Interviewer: The target is a gamma-L-glutamyl-butirosin B gamma-glutamyl cyclotransferase from Planctomycetaceae, and the binder is a nanobody.

Target sequence: MFMNKRLPLFVFGTLRRGEVNHHYLAGRYERMIPATLAEYAVVDELMIDRVPGEKVSGELYFLRTDIYDDTMRHCDDLEEIPPGEIKGEWYERREVVVDTAEGEVTAWAYVAPD

Starting nanobody: AVQLQASGGGFVQPGGSLRLSCAASGFIEGDRSSNWFRQAPGKEREFVSEIMLKSGSTYYADSVKGRFTISRDNSKNTVYLQMNSLRAEDTATYYCAKFGRRAGGSAAEVYWGQGTQVTVSS

The two are predicted to dock like this:
């Protein structure tokens, strides 16, 4: 399984703190900060896609490095992205730039595929 | 609607074993995964294990890795948790859950079973 870049993970939905799938991340990150993804909007309740002028609020997770690949594999499985792939039937894991109080950060996000 | 029936809990001495079962009745469109969670008195419910329907992959909380095994019998629509080398800190009510099609989004469906008590004590 190939995990080329160990970017932090931006989440907007059920993976967030207090949400039903947060156990994928609980105890597996070093820190979390609020973040905003510009030029995207929530579409179809379950995914985000590029929409000029819109933005999506979420959380940016800096994952524990000792278990990074395992954590990301588990999240990819939740989003039905096959091992060694970046795209599945429903989602793509894409590099995005998110805005935070600490500046812009390049992150992984699960978005509608192109 | 989906109904989940968890069973197999009980009293066991440290080092012992138990096997939990979670039988599902009904159908969930887009069934994604089955899970075990546990909750000890005065503590928050915590993740124990997950098996993904499509990939068949299994995942475990660090505290149970190597001691617990999740498995599935598709012919019986039943998920199992084999718990070996049990410790006092494994004492909890164990809950099974099934996650539906929208597990990744804000509208995710989660179905919970009734809990089964596991008590590990000398």
């Amino acid at each position: 399984m190939f995990m080329n870049k160990r970017l932090p993970l931006f989440v907007f939905g059920t993976l967030r703190r207090g949400e039903v799938n947060h156990h994928y991340l609980a105890g597996r990150y070093e820190r979390m900060i609020p973040a905003t993804l510009a030029e995207y909007a929530v579409v179809d309740e379950l995914m985000i896609d590029r929409v000029p002028g819109e933005k999506v609020s979420g959380e940016l997770y800096f994952l524990r490095t000792d278990i990074y690949d395992d954590t990301m594999r588990h999240c990819d499985d939740l989003e039905e992205i096959p091992p060694g792939e970046i795209k599945g039937e429903w989602y793509e894991r894409r590099e995005v730039v998110v805005d935070t109080a600490e500046g812009e950060v390049t992150a992984w996000a699960y978005v509608a595929p192109d | 609607a989906v109904q989940l029936q968890a069973s197999g809990g009980g009293f066991v001495q440290p080092g012992g074993s138990l096997r939990l079962s979670c039988a599902a009745s009904g159908f969930i469109e887009g069934d994604r995964s089955s899970n075990w969670f546990r909750q000890a008195p005065g503590k928050e419910r915590e993740f124990v294990s997950e098996i993904m329907l499509k990939s068949g992959s299994t995942y475990y909380a660090d505290s149970v890795k190597g001691r617990f095994t999740i498995s599935r019998d598709n012919s019986k629509n039943t998920v199992y948790l084999q718990m070996n080398s049990l410790r006092a800190e494994d004492t909890a009510t164990y809950y099974c859950a099934k996650f539906g099609r929208r597990a990744g989004g804000s509208a995710a469906e989660v179905y919970w079973g009734q809990g089964t008590q596991v008590t590990v004590s000398s």

What is the site like?

Designer: It spans helices and loops. Target H23, Y24 and H74 offer rings, V20, L46 and L78 hydrophobic surface, and E45, D77, E79 and E80 negative charge. Numbering is sequential along each chain, not an antibody scheme. All structures and binding effects here come from computation rather than measurement.

Interviewer: What do S to H at position 55 and F to Y at position 99 do to the nanobody?

Designer: Predicted affinity is lower than the start's. In CDR3, Y99 trades packing against target V20 and N21 for a hydrogen bond to the V20 backbone. In CDR2, H55 loses serine's hydrogen bond to target D77. Either change could be responsible.

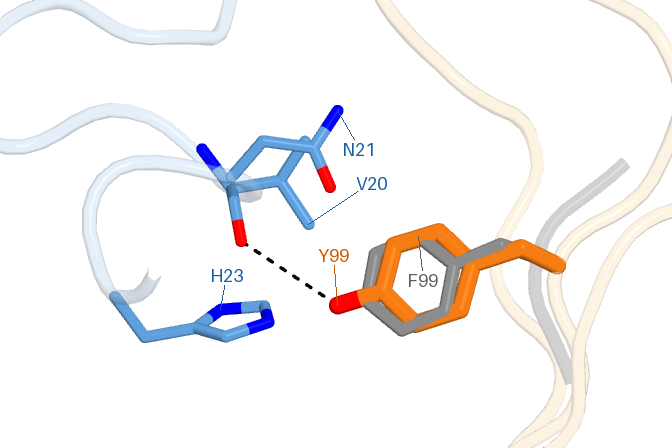
F to Y at position 99 near target V20, N21 and H23, with the old side chain gray, the new orange and target residues blue. The close-ups each come from a single predicted structure, whose polar contacts are dashed; the discussion ignores those that don't recur across predictions.

Interviewer: And Y to H at position 59 with A to Q at position 103?

Designer: That underperforms badly in silico, with no reliable placement. Binder Y59 ordinarily lies against target H74 and D77 and hydrogen-bonds to D77, while binder A103 only grazes target L78.

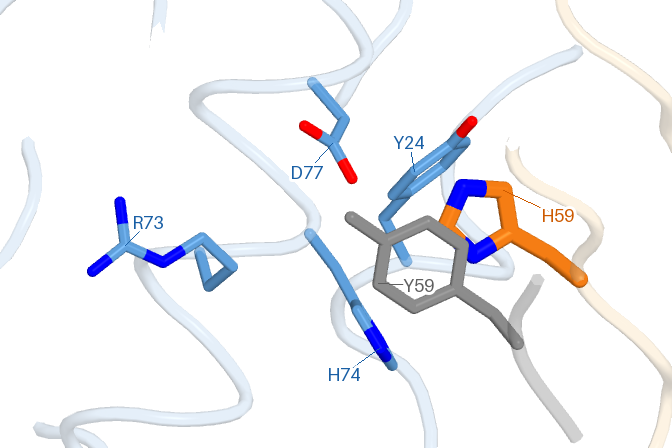
Y to H at position 59 near target H74 and D77.

Interviewer: Suppose Y to H at position 59 comes with R to I at position 102?

Designer: Predicted affinity is far lower, and the binding geometry is uncertain. Besides the tyrosine, this removes the CDR3 arginine that forms a salt bridge with target E45.

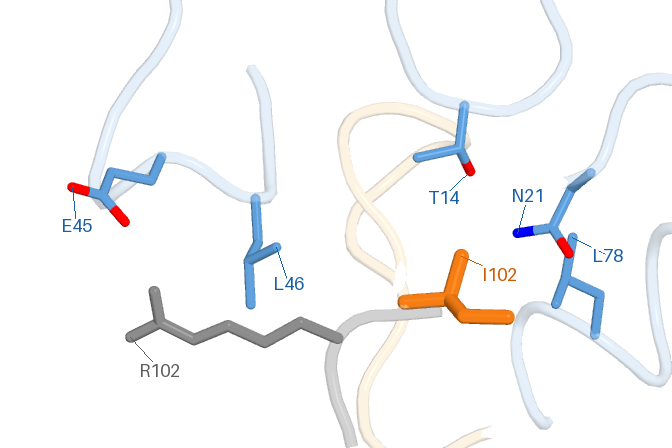
R to I at position 102, overlaid on the earlier pose near target E45 and L46.

Interviewer: What about Y to T at position 59 and R to W at position 101?

Designer: It underperforms heavily in silico, without a convincing pose. Threonine is probably too short to replace tyrosine against the target helix, whereas the original binder R101 only brushes target L46.

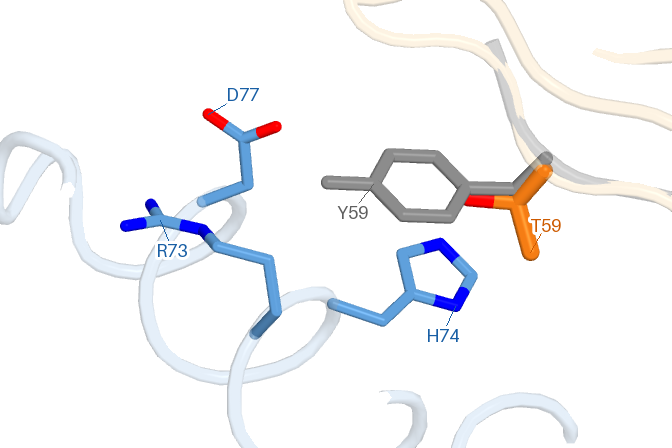
Y to T at position 59, overlaid on the earlier pose near target R73, H74 and D77.

Interviewer: Y to F at position 59, plus G to I at position 105?

Designer: Predicted affinity is again far lower, with no trustworthy complex. Phenylalanine lacks the hydroxyl that bonds to target D77, and isoleucine adds bulk where glycine skims target T14 and L46.

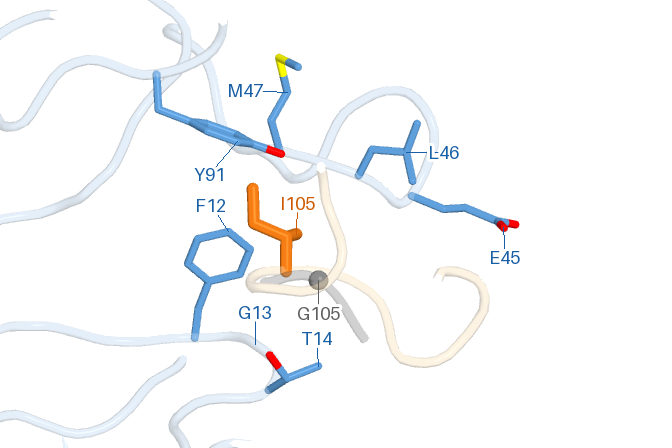
G to I at position 105 near target T14 and L46.

Interviewer: And Y to K at position 59 with G to L at position 105?

Designer: This also underperforms greatly in silico and cannot be placed reliably. Lysine offers target H74 no ring, and leucine may crowd glycine's space. Losing binder Y59 is the likely common cause across these designs, though none isolates it.

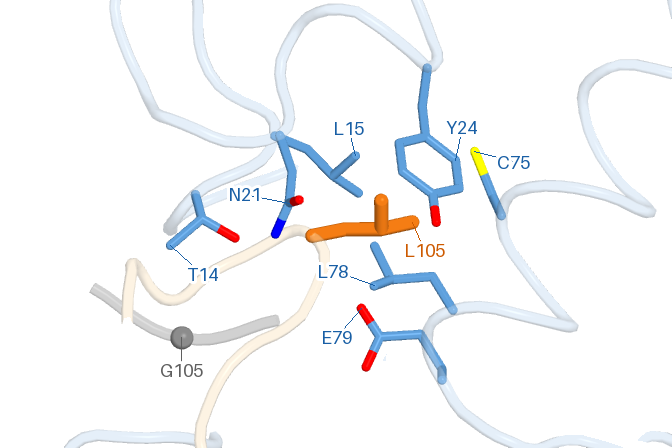
G to L at position 105, overlaid on the earlier pose near target T14, N21 and L78.

Interviewer: How do R to P at position 32 and N to S at position 35 fare?

Designer: Predicted affinity is about level, so the start remains the running best. Both CDR1 positions contribute little contact here: 32 goes from grazing target E80 to grazing L78, and 35 loses a faint touch on target H23.

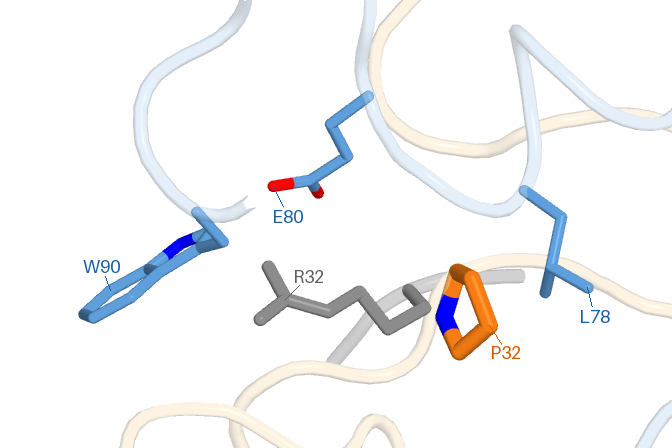
R to P at position 32 near target L78 and E80.

Interviewer: What of S to H at position 57?

Designer: It underperforms in silico. Histidine keeps the hydrogen bond to target D77, but binder R102 stops packing against target L46. The larger side chain may disturb the fit, though local contacts don't explain the drop.

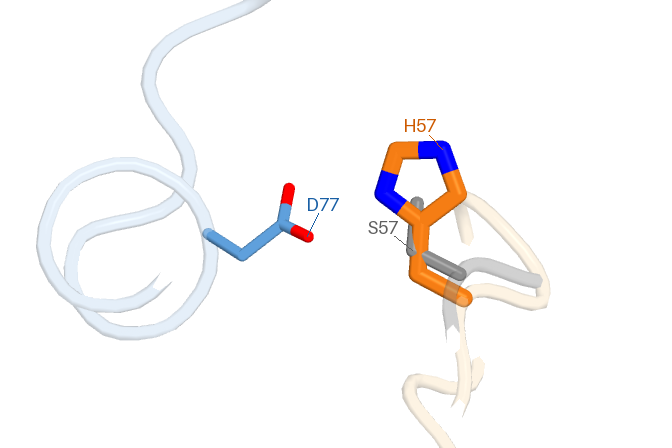
S to H at position 57 beside target D77.

Interviewer: And R to N at position 32 with R to F at position 102?

Designer: Predicted affinity is higher, and both changes enter the running best. Binder N32 hydrogen-bonds to target E80 and the L78 backbone, where arginine made little contact. Binder F102 trades the salt bridge to target E45 for a hydrophobic patch of L46, M47, W90 and Y91. Binder S106 gains contacts too. Neither change can take sole credit.

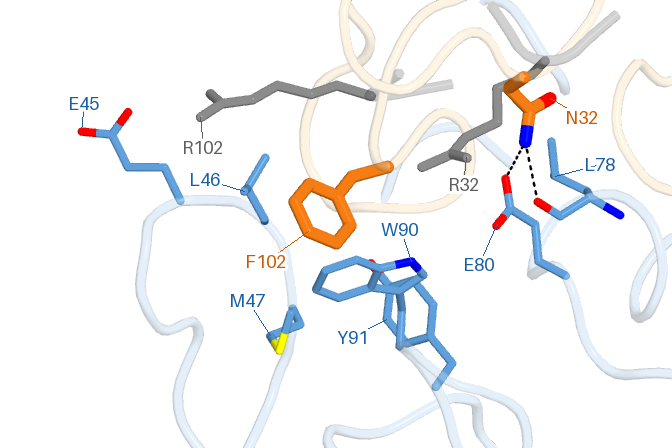
R to N at position 32 and R to F at position 102 near target L46, L78, E80 and W90.

Interviewer: What does M to F at position 52 do?

Designer: Predicted affinity hardly moves, so methionine stays. The ring extends packing from target D77 to H74 and L78, but binder N32 loses its hydrogen bond to target E80. Gains and losses may cancel.

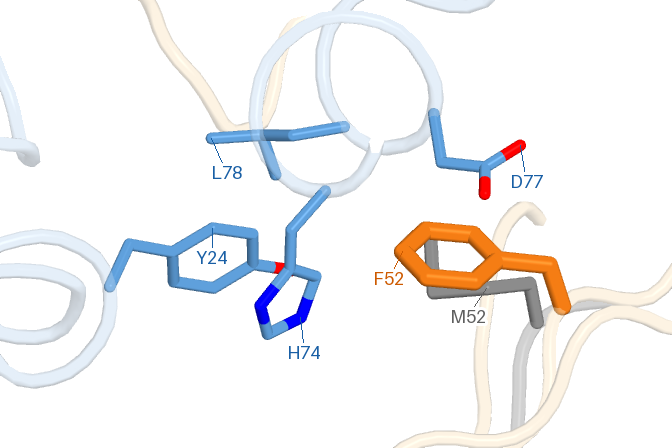
M to F at position 52 near target H74, D77 and L78.

Interviewer: A to G at position 103, together with A to V at position 108?

Designer: The design underperforms by a wide margin in silico. Binder V108 settles against target V20, but position 103 loses its backbone hydrogen bonds to target T14 and N21, and the pose shifts. Glycine's flexibility or valine's bulk may rearrange CDR3.

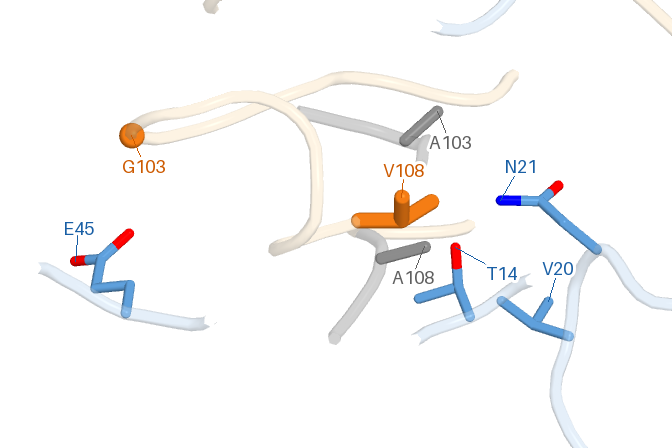
A to G at position 103 and A to V at position 108 near target T14, V20 and N21, with the old binder overlaid on the new pose.

Interviewer: How about N to R at position 32 and M to L at position 52?

Designer: Predicted affinity is lower. Binder R32 gains salt bridges to target E79 and E80, and binder L52 adds contact with target L78. However, binder E50 loses its bond to target H74, and binder Y59 and F102 lose some packing, which may outweigh those gains.

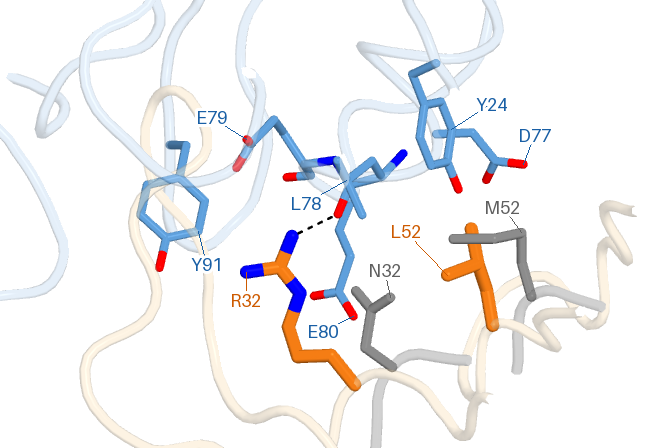
N to R at position 32 and M to L at position 52 near target D77, L78, E79 and E80.

Interviewer: And F to K at position 99 with V to Y at position 110?

Designer: The pair outperforms the running best in silico and is carried forward. Where phenylalanine rested against target V20, binder K99 hydrogen-bonds to target Y24 and lies along L78. Binder Y110 covers target V20 and bonds to N21, where valine had no lasting contact. Longer, polar-tipped side chains seem to suit this mixed surface, though their effects aren't separated.

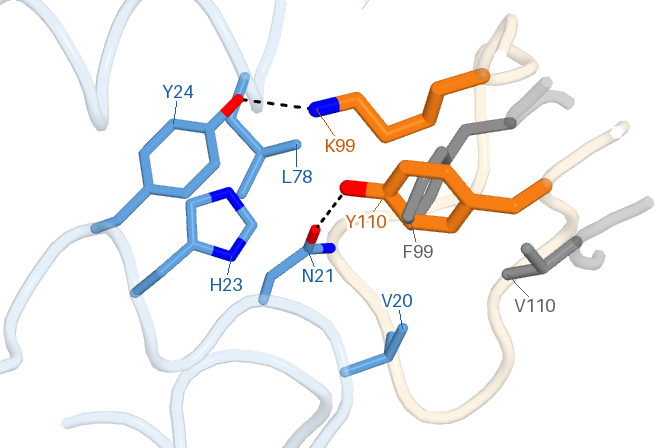
F to K at position 99 and V to Y at position 110 near target V20, N21, Y24 and L78.

Interviewer: What happens with R to S at position 101?

Designer: Predicted affinity is roughly unchanged, and arginine stays. Serine gives up a salt bridge to target E80 and packing against E80 and W90, so those contacts apparently add little overall.

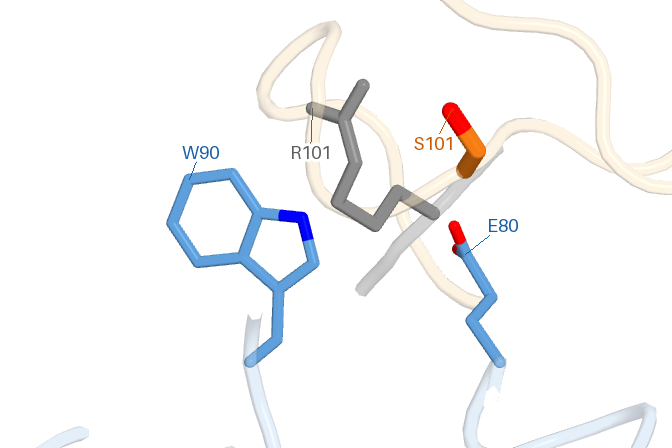
R to S at position 101 near target E80 and W90.

Interviewer: And F to R at position 102?

Designer: It outperforms in silico and becomes the running best. Packing against target L46 and W90 gives way to the salt bridge with E45, while binder S106 gains hydrogen bonds to target E79 and Y91. Arginine's advantage here suggests that the earlier paired gain owes more to binder N32, although the backgrounds differ.

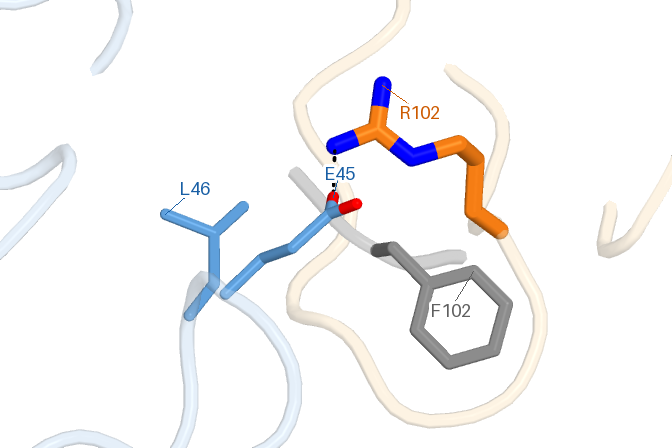
F to R at position 102 near target E45 and L46, with the old binder overlaid on the new pose.

Interviewer: What about E to Y at position 50?

Designer: Predicted affinity is far lower, and no dependable pose emerges. This CDR2 glutamate hydrogen-bonds to target Y24 and H74, an arrangement that a bulky, neutral ring probably cannot reproduce.

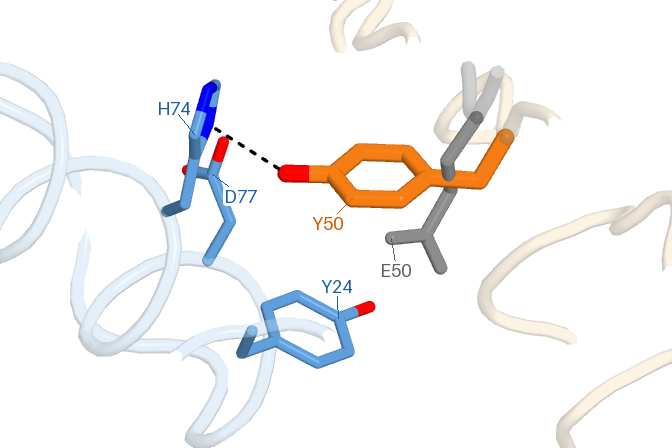
E to Y at position 50 near target Y24 and H74.

Interviewer: And A to Y at position 108?

Designer: That underperforms in silico. Alanine only skims target T14, V20 and N21, while tyrosine presses against target L78 and bonds to its backbone. Binder N32 loses its own bond to that backbone, and binder S57 its bond to target D77, so the ring may displace better contacts.

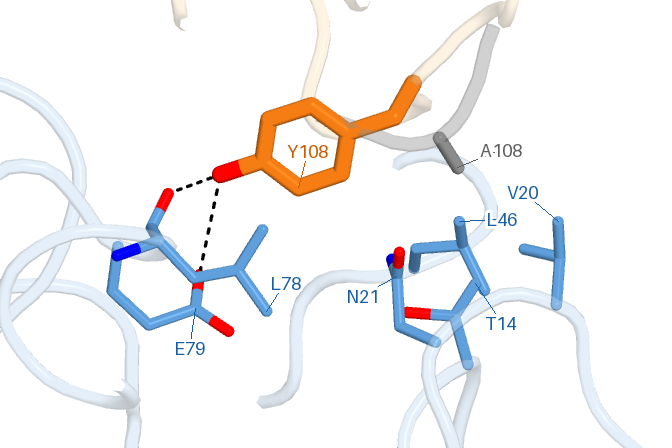
A to Y at position 108 near target V20, N21 and L78.

Interviewer: Which design ranks highest overall?

Designer: The one with R to N at position 32, F to K at position 99 and V to Y at position 110. Its predicted affinity is far higher than the start's, and its interface is modelled with confidence.

Its sequence: AVQLQASGGGFVQPGGSLRLSCAASGFIEGDNSSNWFRQAPGKEREFVSEIMLKSGSTYYADSVKGRFTISRDNSKNTVYLQMNSLRAEDTATYYCAKKGRRAGGSAAEYYWGQGTQVTVSS

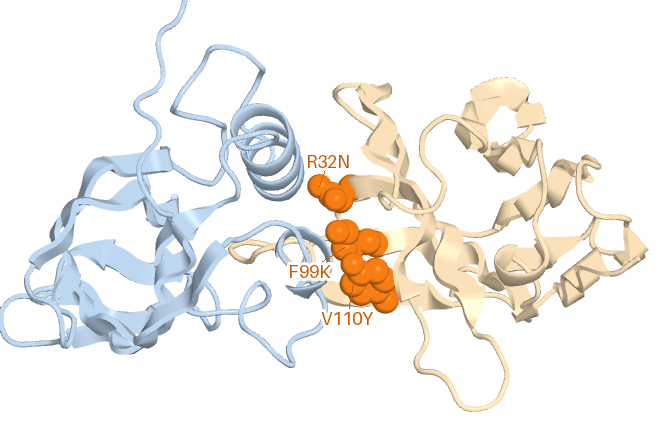
The whole final complex, with the target pale blue, the binder pale orange and side chains that differ from the start as orange spheres.

Interviewer: So what does this target want from a binder?

Designer: The predictions favor a polar CDR2 against the helices: glutamate at 50 for target Y24 and H74, tyrosine at 59 along target R73, H74 and D77, and small serines at 55 and 57 for D77. In the framework, binder F37 and F47 cover target H23, and binder D62 pairs with target R28 and R64.

Around that core, they favor positive charge at binder 102 for target E45, with binder K54 likewise meeting target E80. Hydrogen-bonding side chains complete the fit: asparagine at 32 for target L78 and E80, and lysine at 99 with tyrosine at 110 for target N21 and Y24. Binder positions 52 and 101 allow some variation.

The predictions argue against replacing binder E50 or Y59, enlarging 57 or 108 and, less certainly, altering the small residues at 103 and 105. Avoid adding a contact at the expense of the existing hydrogen-bond network.